The target is SG0102_14730, a UPF0291 family protein from Bacillota. Its binding site combines a helical surface, rich in nonpolar side chains and bordered by basic ones, with a short exposed strand and the loops on either side of it.

Target sequence: MANEMEQLIAEINALAHKSKEVGLTDEEKERQQALRAKYIEIFKGNLRSQLENIRVVDPNGNDITPRRKHKKVN

The starting design is a minibinder of 87 residues: SEADISSAVAAAVIALIREIEENGEKLPGVIKVEPKGLSSRRIMRRLMEHFPIISNLFGGNAIFEIIMDKDKNLWIFWSFKDDEDNQ

Predicted starting complex, target first:
Amino acid sequence: MANEMEQLIAEINALAHKSKEVGLTDEEKERQQALRAKYIEIFKGNLRSQLENIRVVDPNGNDITPRRKHKKVN
Amino acid sequence: SEADISSAVAAAVIALIREIEENGEKLPGVIKVEPKGLSSRRIMRRLMEHFPIISNLFGGNAIFEIIMDKDKNLWIFWSFKDDEDNQ
């Protein structure tokens, strides 16, 4: 059974390998962006609504921990 | 727990990728990962496994370093190679 993660990693590595040898076309660069989004989506499934077991901070001290957002008031 | 470690690693991976994308002018960057009641060593090892994959998401041009400080916080630094022109 091929899992989605294994297939995704293979695609990521293939594009990177091509990039190092011959470079990527604009079309292939767009594919690379799409693979980033897919990779992120897999990890979004692992995020818990309570992210109190970790905090991620940028150099300015801002909390950049990914969080599930709900509706906003407007 | 393993689910908590996986969730913490996922948060750090997502934050790292987003920070690299947001700073799309290829500036060197850093983020700090603060585990809360979790093993920093386990999180660090898991994150290091992702660095080659994350670099490949950006064309193999991202270089990562990770350092654990004495408070067990993790510091991830990244930079980009310019047009494979350096070394």

The binder's first helix lies across target Phe43, Ile54 and Pro66, its second helix meets target Ile12, Arg36 and Tyr39, and its first strand pairs with the target strand from Ile54 to Val57. All structures and binding effects described here are computed, and none has been measured. Each round places mutations in the template, the best design so far, and is judged against it.

The first round, p.Ser7Asp + p.Phe58Met, gives a predicted loss. Binder Ser7 hydrogen-bonds to the backbone of target Asn46 and Arg48. Aspartate gives up these bonds for a salt bridge with Arg48 and contact with target Leu51, while binder Met58 rests on target Arg36 as phenylalanine does. The salt bridge may be poor compensation for the backbone bonds, though either mutation could be responsible.

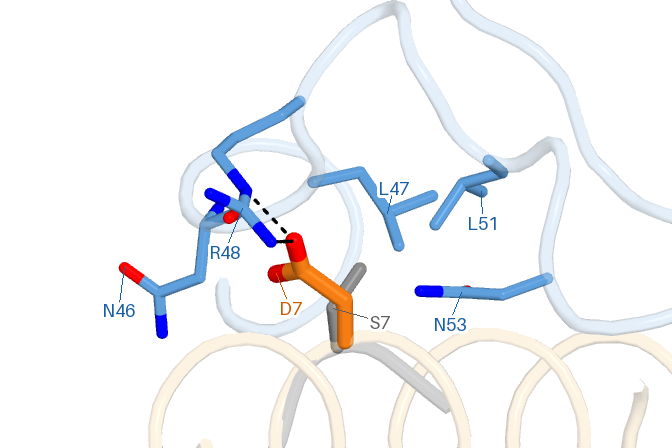
The p.Ser7Asp site, with the old side chain in gray, the new one in orange and target residues, including Asn46, Arg48 and Leu51, in blue. Only one of the repeated predictions is pictured each time, with dashes for its possible hydrogen bonds; the text follows the consensus of the predictions, so the two can differ.

With p.Ala10Gln + p.Glu19Trp, predicted affinity decreases. Binder Gln10 keeps alanine's contact with target Phe43, and Trp19 extends beyond target Ile64 to Asp58 and Pro59. Elsewhere on the same helix, binder Ser7, Val13 and Ile14 lose contacts with target Asn46, Tyr39 and Leu47, respectively. The added bulk may unsettle the helix.

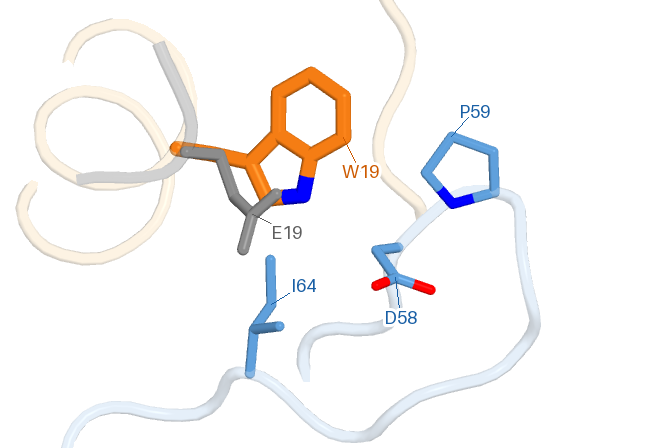
The mutation p.Glu19Trp beside target Asp58, Pro59 and Ile64.

The pair p.Ala10Ser + p.Val13Ile leaves predicted affinity about the same, so the template stays. Binder Ser10 still touches target Phe43 and adds a hydrogen bond to target Asn46, and Ile13 retains valine's contacts with target Tyr39 and Phe43. Binder Ser7, however, loses its hold on target Arg48, which may offset the new bond.

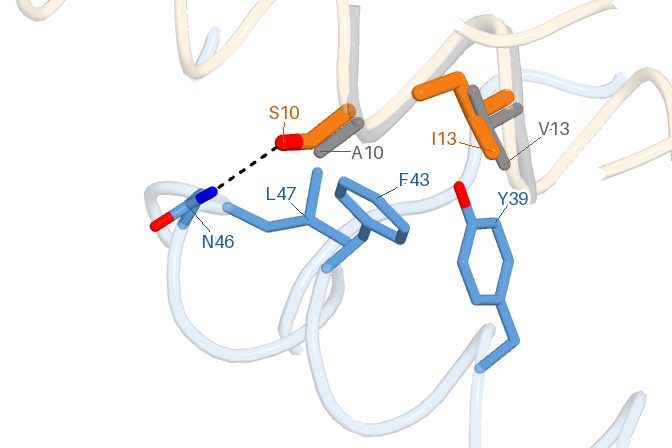
The mutations p.Ala10Ser + p.Val13Ile with target Tyr39, Phe43 and Asn46.

For p.Lys32Arg + p.Glu34Asn, the predicted effect is negative. The two binder positions keep their backbone hydrogen bonds to target Val57 and Arg55, but neutral Asn34 lacks glutamate's salt bridge and packing with Arg55. Binder Lys36 and Leu38 also let go of target Asn53. Side-chain charge pairing plausibly helps to secure the paired strands.

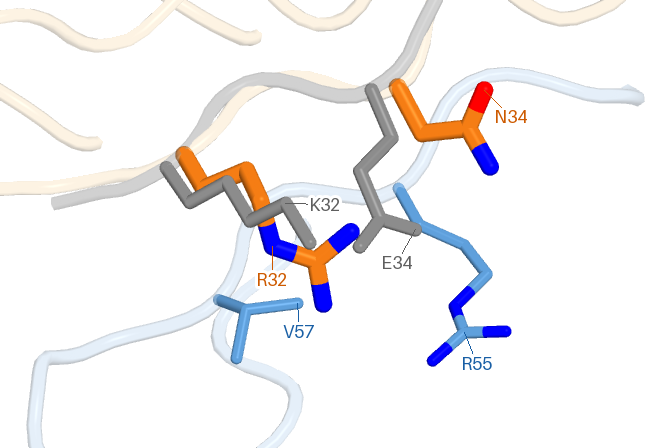
The mutations p.Lys32Arg + p.Glu34Asn opposite target Arg55 and Val57.

Introducing p.Ile14Val + p.Glu19Met lowers predicted affinity. Binder Ile14 sits among target Ile40, Phe43, Lys44, Leu47 and Pro66, whereas valine, one carbon smaller, reaches only Ile40 and Pro66. Binder Met19 keeps contact with target Ile64 and adds Asp58. An underfilled nonpolar hollow is a likely explanation, although the valine is not tested alone.

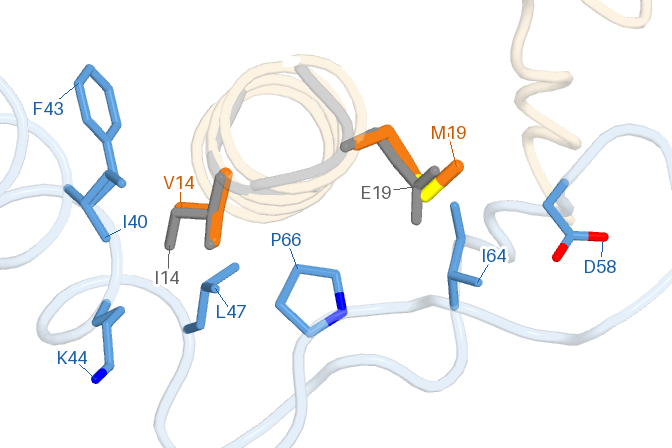
The mutations p.Ile14Val + p.Glu19Met among target Ile40, Phe43, Leu47, Ile64 and Pro66.

The round with p.His50Ile + p.Leu57Arg brings a large predicted loss, and the complex cannot be modelled with confidence. In the template, binder His50 hydrogen-bonds to target Tyr39, and Leu57 nestles among target Ile12, Leu35, Arg36 and Tyr39. Isoleucine cannot make that hydrogen bond, and arginine would put a positive charge into a largely nonpolar site next to another arginine.

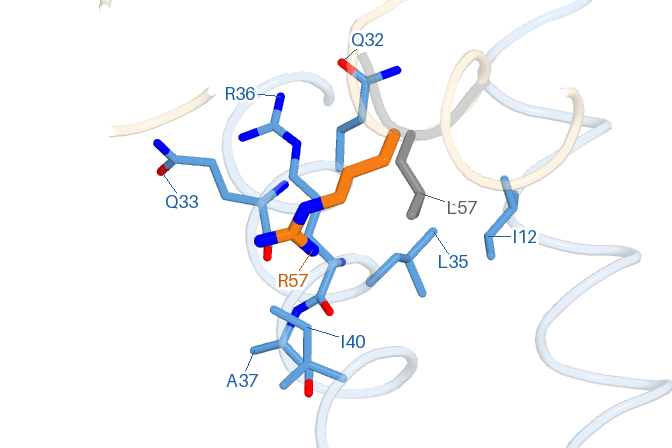
The mutation p.Leu57Arg, overlaid on the template's pose, near target Ile12, Leu35 and Arg36.

Predicted affinity decreases with p.Ala10Tyr + p.Lys36Gln, and the binder's placement becomes uncertain. Binder Ala10 lies against target Phe43, where a tyrosine ring may not fit. Binder Lys36 packs against target Asn53 and shares a backbone hydrogen bond with it, a bond glutamine could in principle keep. Crowding at position 10 is therefore plausible but unconfirmed.

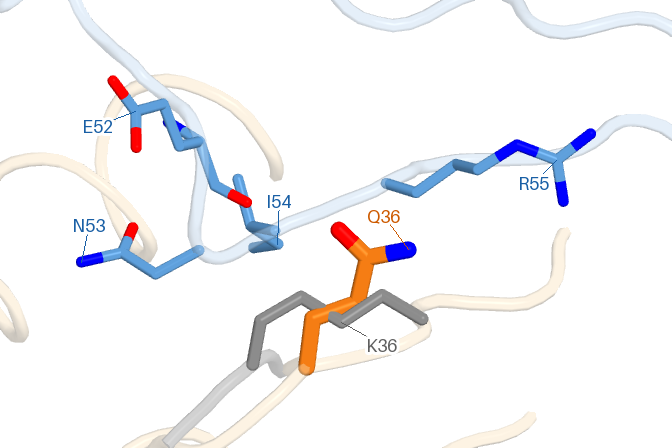
The mutation p.Lys36Gln near target Asn53, Ile54 and Arg55.

Next, p.His50Glu + p.Lys72Asp makes no clear predicted difference and is not carried forward. Like histidine, binder Glu50 hydrogen-bonds to target Tyr39 and lies against Phe43. Binder position 72 has no lasting contact with the target in either form. Position 50 appears to accept another polar side chain if the bond to the tyrosine survives.

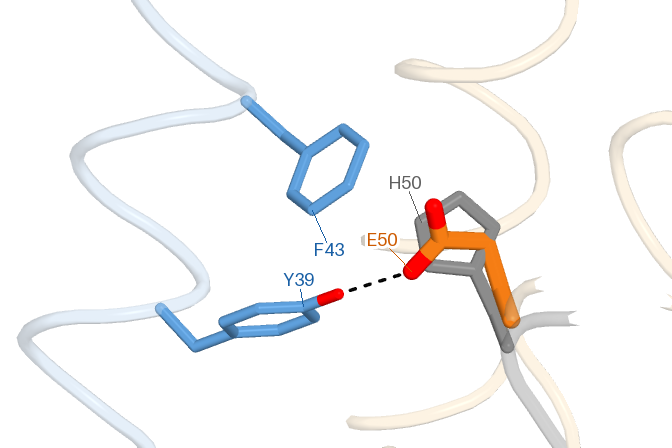
The mutation p.His50Glu with target Tyr39 and Phe43.

The combination p.Ala11Trp + p.His50Met has a negative predicted effect. Binder Ala11 touches target Pro66, and tryptophan also reaches Leu47, Ile54 and Arg67, but binder Ser7 comes away from target Arg48. Binder Met50 packs against target Tyr39 and Phe43 without histidine's hydrogen bond. The broader nonpolar contact seems not to repay the polar interactions surrendered.

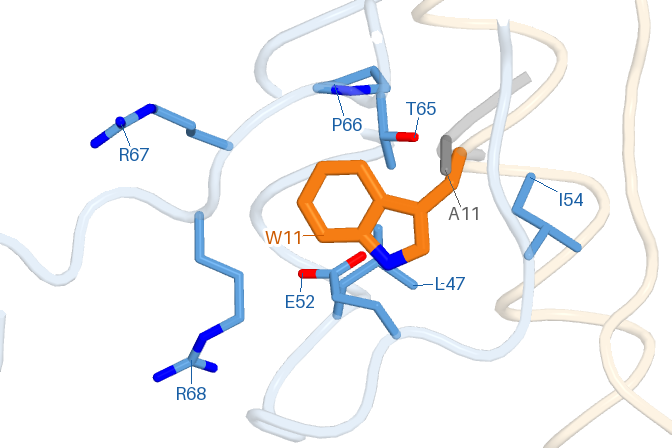
The mutation p.Ala11Trp among target Leu47, Ile54, Pro66 and Arg67.

With p.Val13Arg + p.Val33Ile, predicted affinity falls sharply and no reliable arrangement of the chains emerges. In the template, binder Val13 faces target Tyr39 and Phe43, and Val33 faces target Ile54 and Val56. Burying a long, charged arginine at position 13 is probably costly, but the extra carbon at position 33 may also contribute.

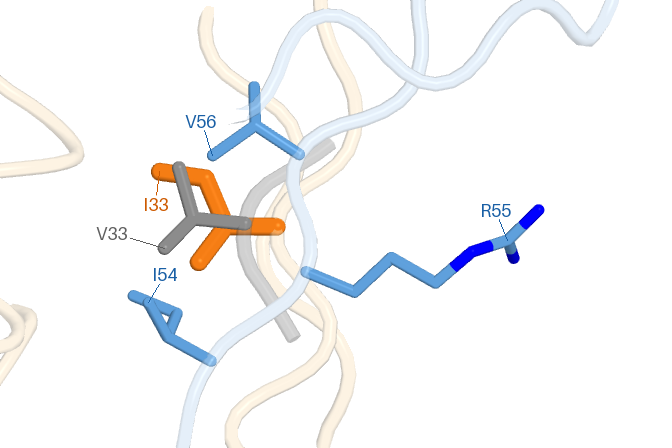
The mutation p.Val33Ile beside target Ile54, Arg55 and Val56.

For p.Asp4Met + p.Val33Phe, the predicted loss is large, again without a dependable model of the complex. Binder Asp4 only grazes target Arg48 and Asn53, whereas Val33 sits directly against target Ile54 and Val56. A ring there could push the paired strands apart. Both enlargements of Val33 accompany large losses, which suggests limited room, though neither is isolated.

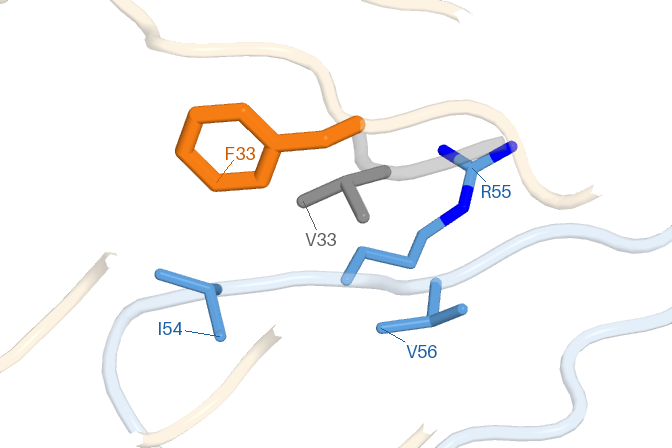
The mutation p.Val33Phe against target Ile54, Arg55 and Val56.

The predicted effect of p.Ala8Lys + p.Ala15Pro is strongly negative, and the binding geometry is unresolved. The template's Ala8 meets target Ile54, and its Ala15 meets target Val56 and Pro66. Lysine would bring length and charge to a close nonpolar contact, while proline, lacking a backbone amide hydrogen, tends to disrupt a helix. Either could account for the result.

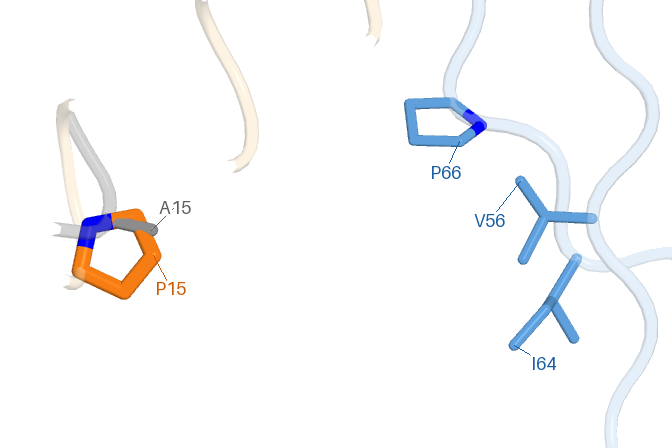
The mutation p.Ala15Pro near target Val56, Ile64 and Pro66.

Combining p.Ala10Ser + p.Pro35Leu yields a large predicted gain, and this design becomes the template. Binder Ser10 again hydrogen-bonds to target Asn46. Where binder Pro35 only brushes target Asn53 and Ile54, leucine packs against Ile54, and binder Ala11 now does too. Leucine also suits a strand better than proline does. Since Ser10 earlier belonged to a neutral pair, the leucine may matter more, but neither is tested alone.

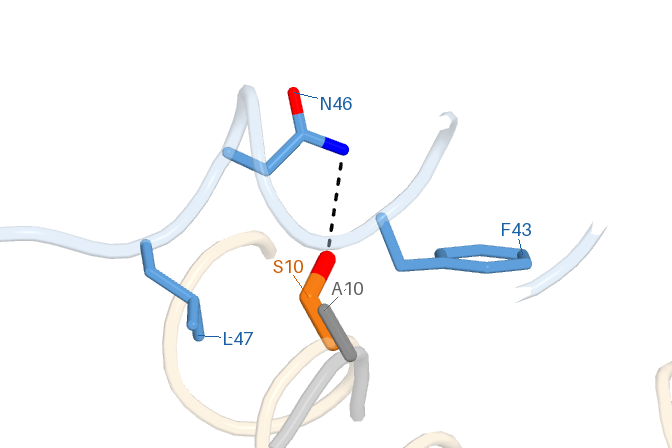
The mutation p.Ala10Ser with target Phe43, Asn46 and Leu47.

On this new template, p.Val13Ile + p.Phe58Tyr increases predicted affinity, and both mutations are carried forward. Binder Ile13 touches target Phe43 as valine does, and binder Tyr58 lies on target Arg36 as phenylalanine does. No new contact appears, and some lapse, including the packing of binder Glu21 against Arg36. The contacts do not explain this gain.

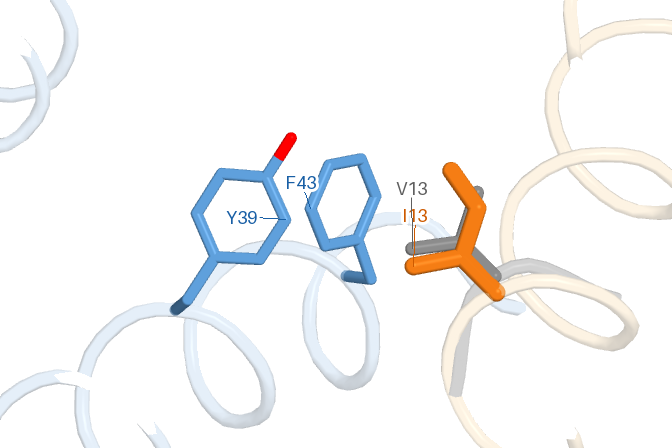
The mutation p.Val13Ile beside target Tyr39 and Phe43.

The round with p.Leu35His + p.Ile53Phe produces a large predicted loss and no trustworthy placement of the binder. In the template, binder Leu35 covers target Ile54, and binder Ile53 fits among target Ile9, Ile12 and Tyr39. Histidine is more polar than leucine and phenylalanine bulkier than isoleucine, so both may be poor matches for sites served by branched aliphatic side chains.

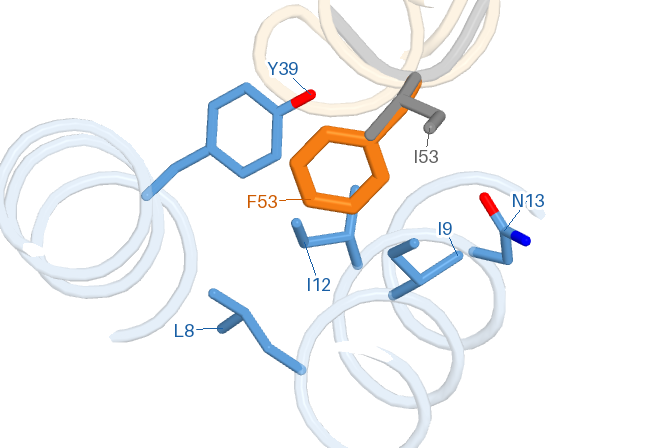
The mutation p.Ile53Phe, overlaid on the template's pose, near target Ile9, Ile12 and Tyr39.

With p.Glu19Ala + p.Leu57Phe, the predicted effect is negative. Binder Ala19 removes a like-charge approach to target Asp58 but keeps little contact with Ile64. Binder Phe57 still meets target Ile12, Arg36 and Tyr39, yet loses target Leu35 and the backbone hydrogen bond with Arg36. Its neighbor Tyr58 also leaves Arg36, suggesting that the ring fits less well than leucine.

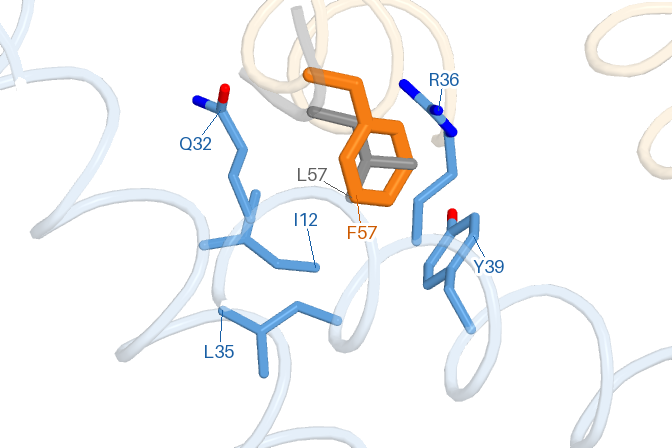
The mutation p.Leu57Phe among target Ile12, Leu35, Arg36 and Tyr39.

For p.Ala3Glu + p.Leu35Tyr, predicted affinity decreases steeply. Binder Glu3 forms a salt bridge with target Arg48, which alanine scarcely reaches. Binder Tyr35, however, merely skims target Asn53 and Ile54, and binder Ala11 loses Ile54 as well. These contacts with Ile54 are the ones that arrived with the large predicted gain, strengthening the inference that they matter.

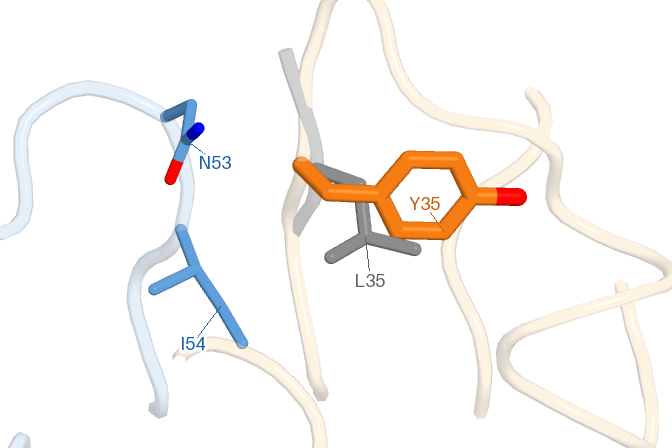
The mutation p.Leu35Tyr next to target Asn53 and Ile54.

The best design overall carries p.Ala10Ser + p.Val13Ile + p.Pro35Leu + p.Phe58Tyr. It shows a large predicted gain over the starting design, and its interface is modelled with confidence.

Its sequence is: SEADISSAVSAAIIALIREIEENGEKLPGVIKVELKGLSSRRIMRRLMEHFPIISNLYGGNAIFEIIMDKDKNLWIFWSFKDDEDNQ

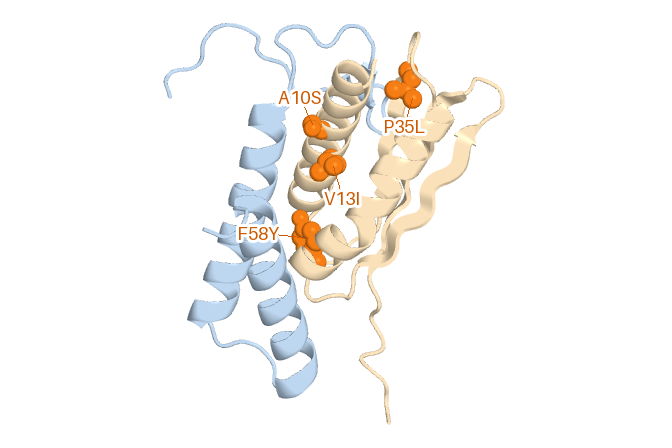
The whole final complex, with the target in pale blue, the binder in pale orange and side chains that differ from the start as orange spheres.

The predictions favor a binder that pairs with the target's exposed strand and fits closely against its nonpolar surfaces, although paired mutations leave each individual preference an inference. On the binder's strand, they favor leucine at position 35 against target Ile54, valine at 33 against Ile54 and Val56, and glutamate at 34 opposite Arg55. On its first helix, they favor alanines at 8, 11 and 15, isoleucine at 14 to fill the hollow between target Ile40, Phe43 and Pro66, and a branched aliphatic residue at 13. Serines at binder positions 7 and 10 supply short hydrogen bonds to target Arg48 and Asn46, and no tested replacement of binder Glu19 accompanies a gain.

On the binder's second helix, the predictions favor Ile53 and Leu57 against target Ile12 and Tyr39, a hydrogen-bonding side chain at 50 for Tyr39, and an aromatic ring at 58 on target Arg36. They disfavor charges in nonpolar sites, proline within the first helix, and rings in place of the fitted aliphatic residues. Neither an extra salt bridge to target Arg48 nor the wider reach of a tryptophan is predicted to rescue a design that gives up these close-fitting contacts.